The target is the archaeal small ribosomal subunit protein eS17: MGRIKTALIKRVTNELVEKHKDSFTKDYEENKAIVENFADIPSKKLKNIIAGYVTRLVKNTKEI

The starting design is a minibinder of 92 residues: SEEAYYLERVEDYADEAAAYMLPLDPDDSEAQRLEASRDIRALNLKALRLSRSKSKRVRRLAKSELRELRVIYEEYKSLIKIDFTSIFDQVQ

Co-folded model of the target and the binder:
Amino acid sequence: MGRIKTALIKRVTNELVEKHKDSFTKDYEENKAIVENFADIPSKKLKNIIAGYVTRLVKNTKEI
Amino acid sequence: SEEAYYLERVEDYADEAAAYMLPLDPDDSEAQRLEASRDIRALNLKALRLSRSKSKRVRRLAKSELRELRVIYEEYKSLIKIDFTSIFDQVQ
């Protein structure tokens, strides 16, 4: 897997959620596909990580 | 192929588990951290099952991914509400 740059991933995730607030769901598999629609992420591993951050962020925001 | 399918599953499980641990924050509620912890535990167990695969490549990848997940877990374990030590101890 290698070391992942958390700060970059957090920034990209926050930008995606801010720009597309109502597009993301609480489902990881759905969010993987949705991230692909809004961002051109060349690494599958990076896409998977960003989708997971998005999913956690949505769960924390929409369920409060 | 079946092996290629499970190699991809190992990567997906490990990436999702890491993605749920890395954003954990002291300001998250206890309920939010517990939900994340449960999700992470389920993914760790799925990867652990694949570390016992008949495929040598799948076993090796799953063990490698779980070792990386353990490193992340040790850094974030004060924020994680479930102890994953016994899962990680089963990885050689």
């Amino acid at each position: 897997m290698g070391r992942i740059k958390t700060a970059l991933i957090k920034r990209v995730t926050n930008e995606l959620v801010e720009k597309h607030k109502d597009s993301f769901t609480k489902d990881y598999e759905e969010n993987k596909a949705i991230v692909e629609n809004f961002a051109d992420i060349p690494s599958k591993k990076l896409k998977n990580i960003i989708a997971g951050y998005v999913t956690r962020l949505v769960k924390n925001t929409k369920e409060i | 192929s079946e092996e290629a399918y499970y190699l991809e599953r190992v990567e997906d499980y490990a990436d999702e588990a890491a993605a749920y641990m890395l954003p954990l924050d002291p300001d998250d509620s206890e309920a939010q951290r517990l939900e994340a912890s449960r999700d992470i535990r389920a993914l760790n167990l799925k990867a652990l099952r694949l570390s016992r695969s008949k495929s040598k490549r799948v076993r090796r990848l799953a063990k490698s991914e779980l070792r990386e997940l353990r490193v992340i877990y040790e850094e974030y374990k004060s924020l994680i509400k479930i102890d994953f030590t016994s899962i990680f101890d089963q990885v050689q």

The site on the target is mostly helical. It includes the hydrophobic and aromatic residues Ile9, Tyr28, Ile49 and Tyr53, along with Asn48, Gly52 and the positively charged Lys32, Lys44, Lys45, Arg56 and Lys59. All structures and binding effects described here are computed, and none is measured. Each variant carries one mutation in the binder and is compared with the reference, the best design so far. The first reference is the starting design, which has no reliably modelled position on the target.

In terms of predicted binding, D15G in helix 1 makes the binder inferior to the reference. Glycine removes a carboxylate and tends to loosen a helix, but neither design docks clearly enough to show a cause.

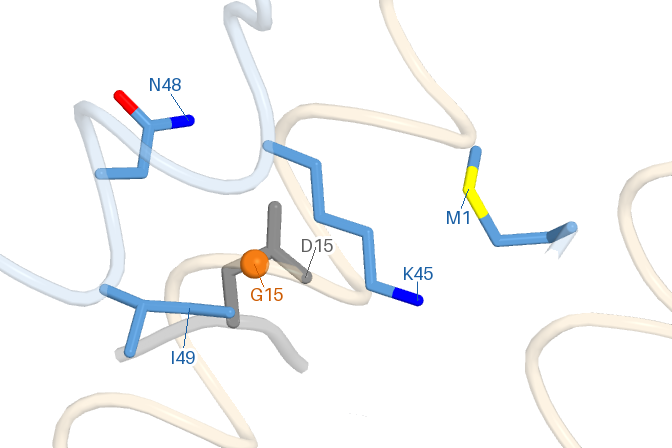
D15G, with the old side chain gray, the new residue orange, and target Met1, Lys45, Asn48 and Ile49 blue. In every panel, a dashed line is a polar contact in that particular model; only those that persist from model to model count as bonds in the text.

The D15M variant is expected to bind less tightly than the reference. A flexible hydrophobic chain replaces the same aspartate, and the placement of the binder remains uncertain.

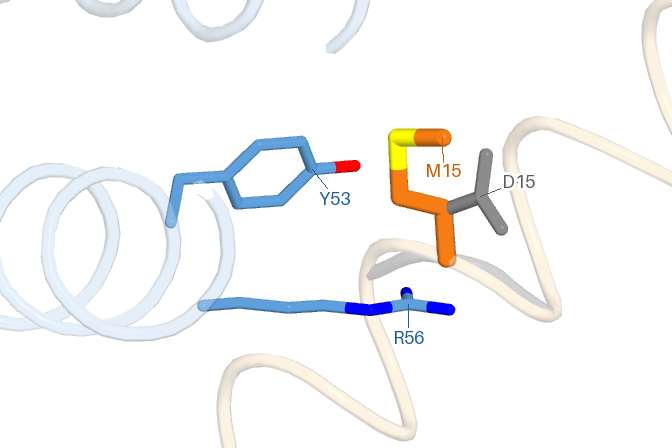
D15M with target Tyr53 and Arg56, the old binder superimposed on the new pose.

The computed outcome of A19M, also in helix 1, is a loss of binding. Methionine needs much more room than alanine, so crowding is possible, although no dependable structure confirms it.

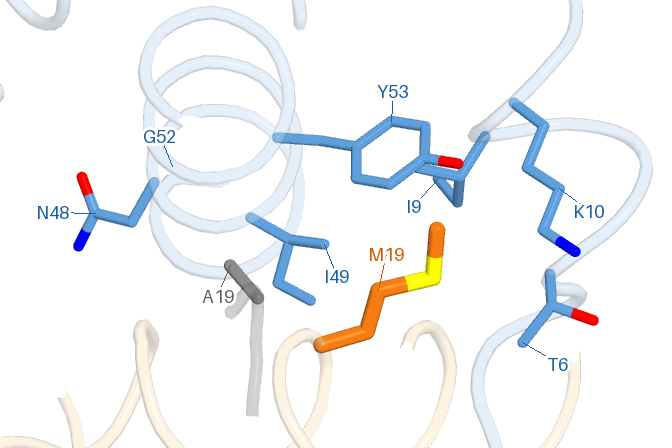
A19M with target residues including Ile49, Gly52 and Tyr53.

Once Q32H is introduced in helix 2, predicted binding becomes neither tighter nor weaker. The histidine only grazes target Arg56 and Asn60, apparently too lightly to matter, and the binder keeps Gln32.

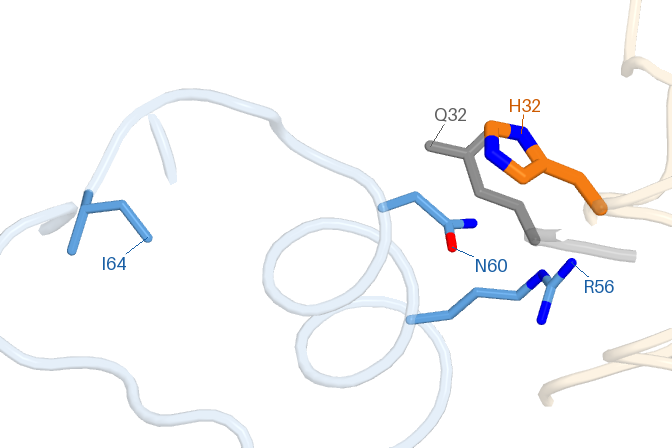
Q32H with target Arg56, Asn60 and Ile64.

A18D makes the binder's modelled affinity inferior to that of the reference. Aspartate adds a charge to helix 1 and forms helices less readily than alanine, but no trustworthy contacts show whether either property is responsible.

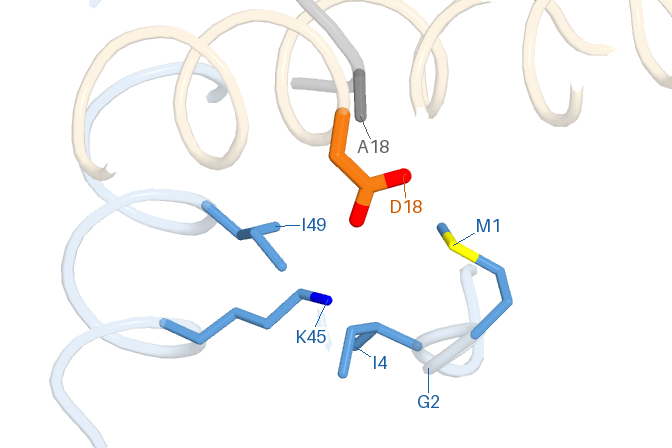
A18D with target residues including Ile4, Lys45 and Ile49.

The A14F variant forms a weaker predicted complex than the reference. A bulky ring replaces a methyl group on helix 1; with the docking unresolved, the loss goes unexplained.

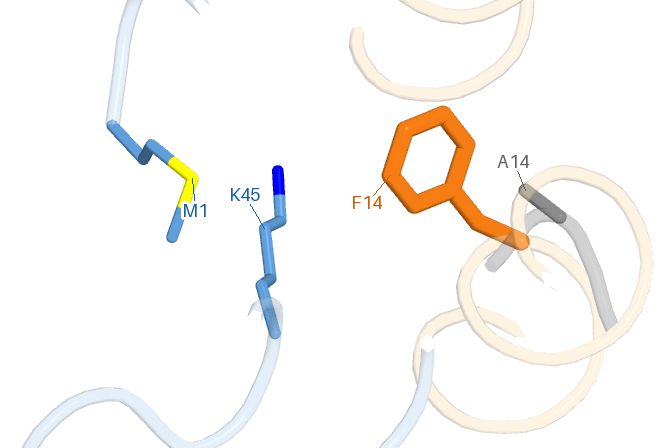
A14F with target Met1 and Lys45.

For engagement of the target, the expected outcome of E68H is no change. Exchanging an acid on helix 3 for a largely neutral ring leaves the binder's position unsettled, and Glu68 stays.

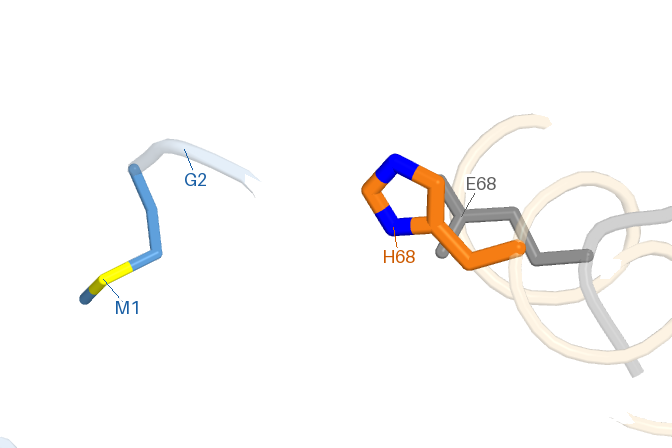
E68H with target Met1 and Gly2.

Once A19G is introduced, the design is predicted to bind far more tightly. It now takes up a defined position, with binder Gly19 in glancing contact with target Ile49, Gly52 and Tyr53. The likely gain is space: without even a methyl group here, helix 1 can lie close against the target helix, where Gly52 also lacks a side chain. The A19G variant becomes the reference.

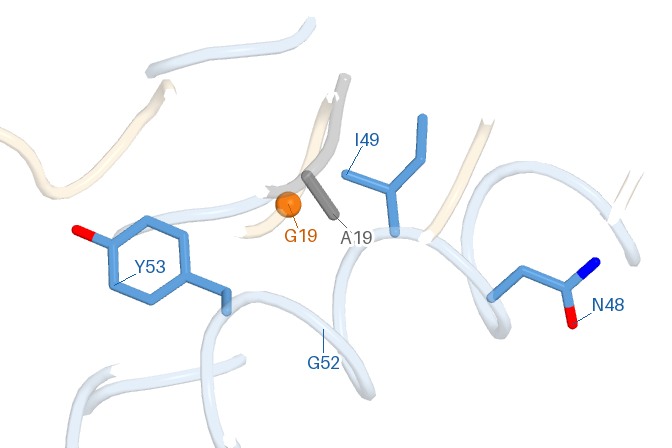
A19G with target Asn48, Ile49, Gly52 and Tyr53.

In terms of computed binding, L22Q leaves the binder far inferior to the new reference. Leu22, on helix 1, rests against target Ile9 and Tyr53, whereas glutamine keeps only the tyrosine contact. Binder Ala18 also loses its packing against target Ile49, which suggests that a polar amide unsettles this hydrophobic patch beyond its own position.

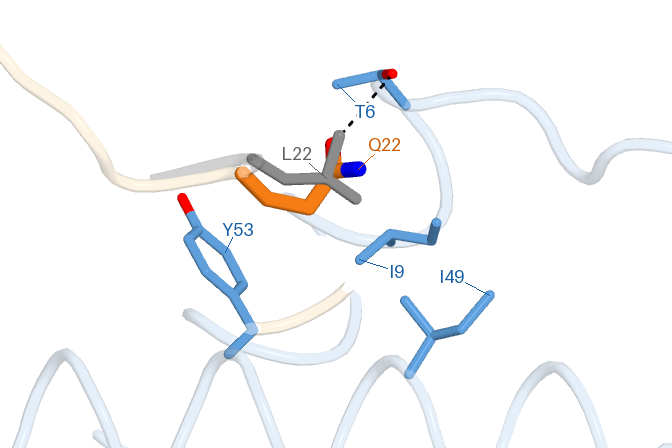
L22Q with target Thr6, Ile9, Ile49 and Tyr53.

The D12Y variant is modelled to hold the target less tightly than the reference. Asp12, on helix 1, packs against target Tyr28, forms a salt bridge with Lys32 and hydrogen-bonds to Asn48. Tyrosine merely leans on Lys32. The lost interactions seem to outweigh the relief of like-charge pairings, those of binder Asp12 with target Glu29 and binder Arg9 with target Lys32.

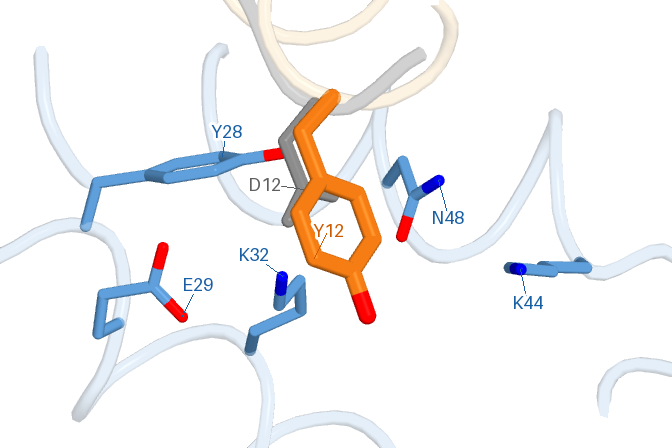
D12Y with target Tyr28, Glu29, Lys32, Lys44 and Asn48.

The predicted outcome of D15L is a large loss of binding. In the reference, binder Asp15 lies against target Lys45, Asn48 and Ile49, making a salt bridge to the lysine and a hydrogen bond to the asparagine. With leucine, the binder can no longer be placed reliably. Leucine can make neither polar interaction, and its branched bulk may fit poorly between the helices.

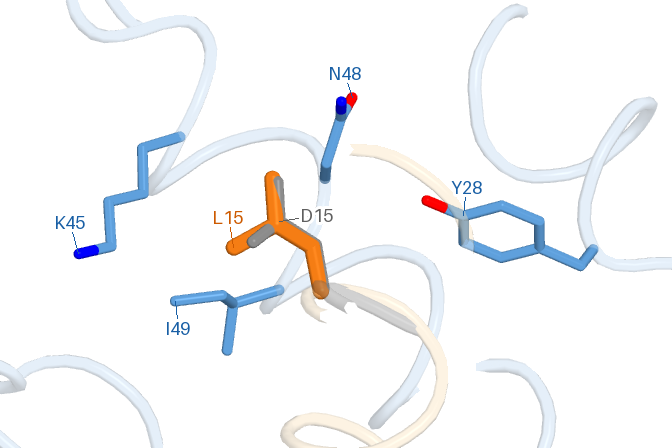
D15L with target Tyr28, Lys45, Asn48 and Ile49.

With D12A in place, the design is expected to be a weaker binder. Alanine just brushes target Tyr28 and Asn48, giving up the salt bridge to Lys32 and the hydrogen bond to Asn48. Binder Arg9 again loses its proximity to that lysine, without rescuing the variant. Since both a small and a large replacement fare worse, the carboxylate itself probably matters.

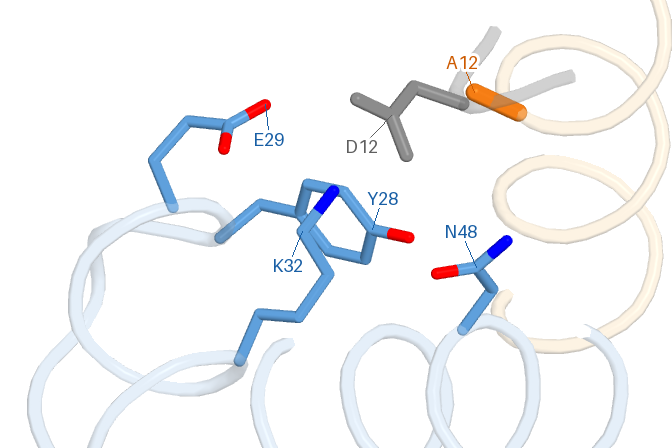
D12A with target Tyr28, Glu29, Lys32 and Asn48.

In modelled affinity, E11G puts the binder on par with the reference. Helix 1 loses the salt bridge from Glu11 to target Lys44, but binder Asp12 takes over that lysine, and binder Glu35 pairs with target Lys59. The like-charge pairings of binder Arg9 and Asp12 also disappear. These shifts may offset the loss, and the mutation is not carried forward.

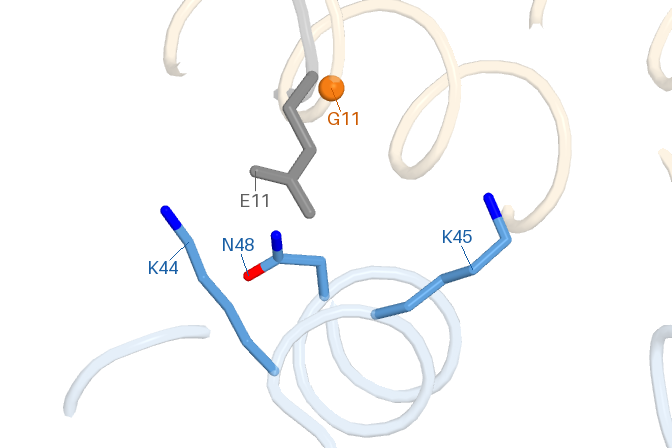
E11G with target Lys44, Lys45 and Asn48.

The complex with the L22F variant is predicted to be less tight than that with the reference. Phenylalanine retains the leucine's contacts with target Ile9 and Tyr53 and reaches Thr6 and Ile49, while binder Glu35 gains a salt bridge to target Arg56. The added contacts do not explain the decline; perhaps the larger ring keeps helix 1 from seating as well.

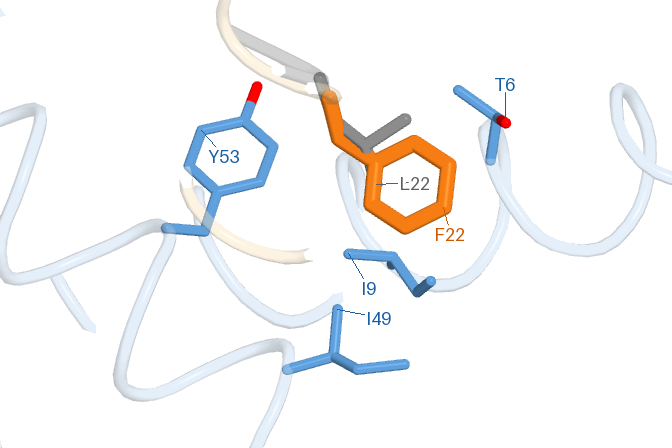
L22F with target Thr6, Ile9, Ile49 and Tyr53.

For engagement of the target, the computed result of A36K is a large loss. Both alanine and lysine at this helix 2 position pack against target Arg56, but lysine brings bulk and positive charge beside that arginine. Binder Gln32 also loses its packing against target Asn60 and its hydrogen bond to that residue's backbone, as though helix 2 were being pushed away.

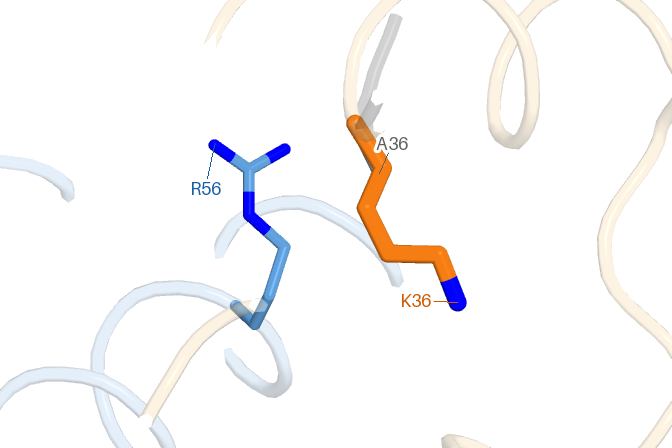
A36K with target Arg56.

Once G19L is introduced, predicted binding becomes far weaker. Where glycine sits lightly against target Ile49, Gly52 and Tyr53, leucine leaves no well-defined complex. Together with the results for alanine and methionine, this suggests that position 19 has no room for a side chain.

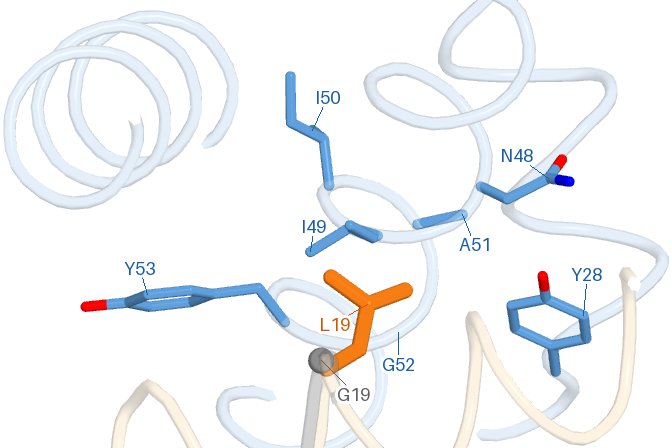
G19L superimposed on the earlier design's pose, with target residues including Ile49, Gly52 and Tyr53.

In terms of expected binding, E11Q leaves the binder level with the reference. The salt bridge to target Lys44 gives way to faint contacts with Lys44, Lys45 and Asn48. As with glycine, the charge at position 11 appears dispensable, though the reference retains Glu11.

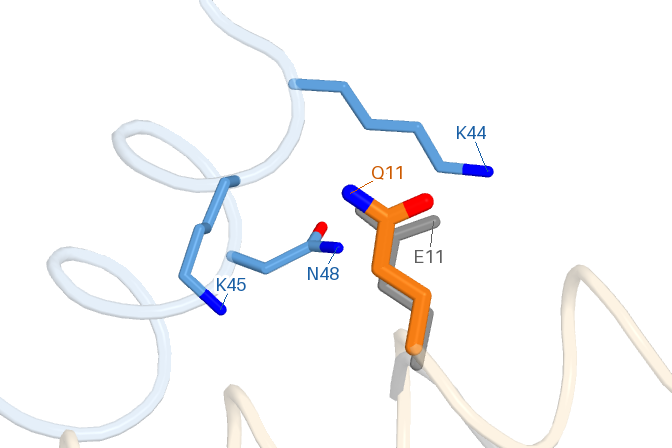
E11Q with target Lys44, Lys45 and Asn48.

The D15M variant, now built on the Gly19 design, is computed to bind far less tightly than the reference. Methionine still lies against target Lys45, Asn48 and Ile49, but the aspartate's salt bridge and hydrogen bond are gone. Like leucine, it seems to occupy scarce space without any polar interaction in return.

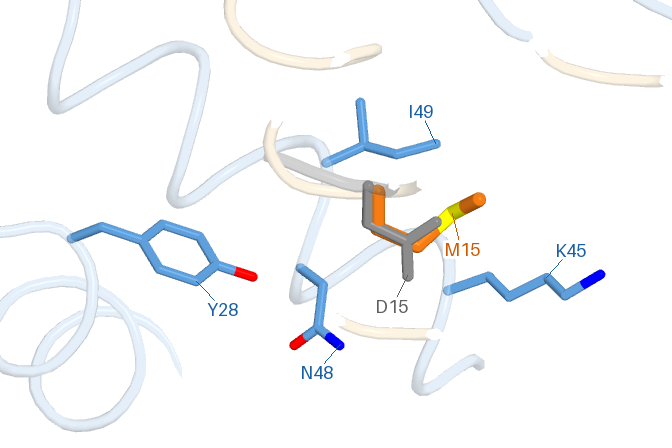
D15M with target Tyr28, Lys45, Asn48 and Ile49.

The predicted outcome of D15G on the Gly19 design is an improvement. Glycine surrenders the salt bridge to target Lys45 and the hydrogen bond to Asn48, and only skims Asn48 and Ile49. However, the backbone of binder Glu11 now hydrogen-bonds to target Asn48, and binder Asp12 gains a hydrogen bond to target Tyr28. Helix 1 plausibly settles closer, repaying both the lost bonds and a new like-charge pairing of binder Glu35 with target Glu63. The same mutation is unfavorable alongside Ala19, so its value appears to depend on making room one helical turn away. This variant becomes the reference.

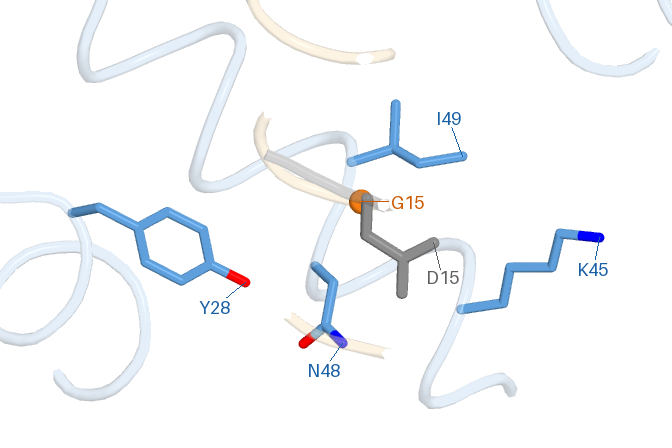
D15G with target Tyr28, Lys45, Asn48 and Ile49.

The best design overall carries A19G and D15G, has a confidently modelled interface, and is predicted to bind far better than the start: SEEAYYLERVEDYAGEAAGYMLPLDPDDSEAQRLEASRDIRALNLKALRLSRSKSKRVRRLAKSELRELRVIYEEYKSLIKIDFTSIFDQVQ

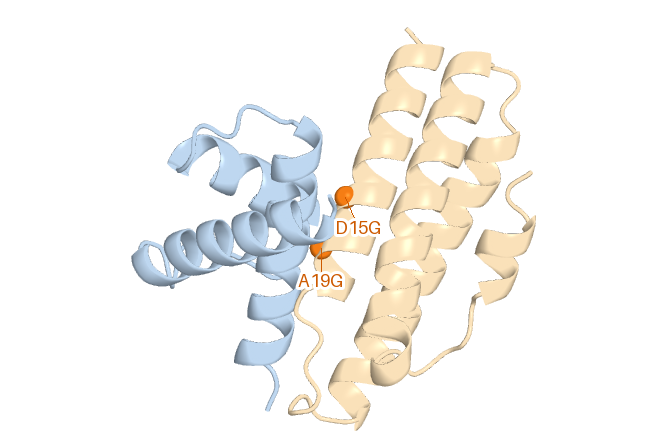
The final complex, with the target pale blue, the binder pale orange and the mutated positions as orange spheres.

Against this target, the predictions favor a binder helix with a flat face toward target Asn48, Ile49, Gly52 and Tyr53. That means glycine at binder position 19, whose backbone hydrogen-bonds to the backbone of target Tyr53 in the final complex. Once Gly19 is present, glycine is also preferred at 15, with aspartate next. On either side, binder position 12 favors aspartate, for target Tyr28, Lys32 and Asn48, and position 22 favors the moderate hydrophobic bulk of leucine, for target Ile9 and Tyr53. Position 11 tolerates losing its charge, while position 36 does far better with alanine than with lysine.

Around this core, binder Tyr20 and Pro23 pack against target Arg56 and its neighbors, binder Asp39 pairs with target Arg56 and Lys59, and binder Glu65 and Glu68 pair with target Lys45, although no variant of a docked design tests these contacts. The predictions argue against side chains at binder position 19, hydrophobic bulk at 15, loss of the carboxylate at 12, a polar or aromatic residue at 22, and a long positive side chain facing target Arg56.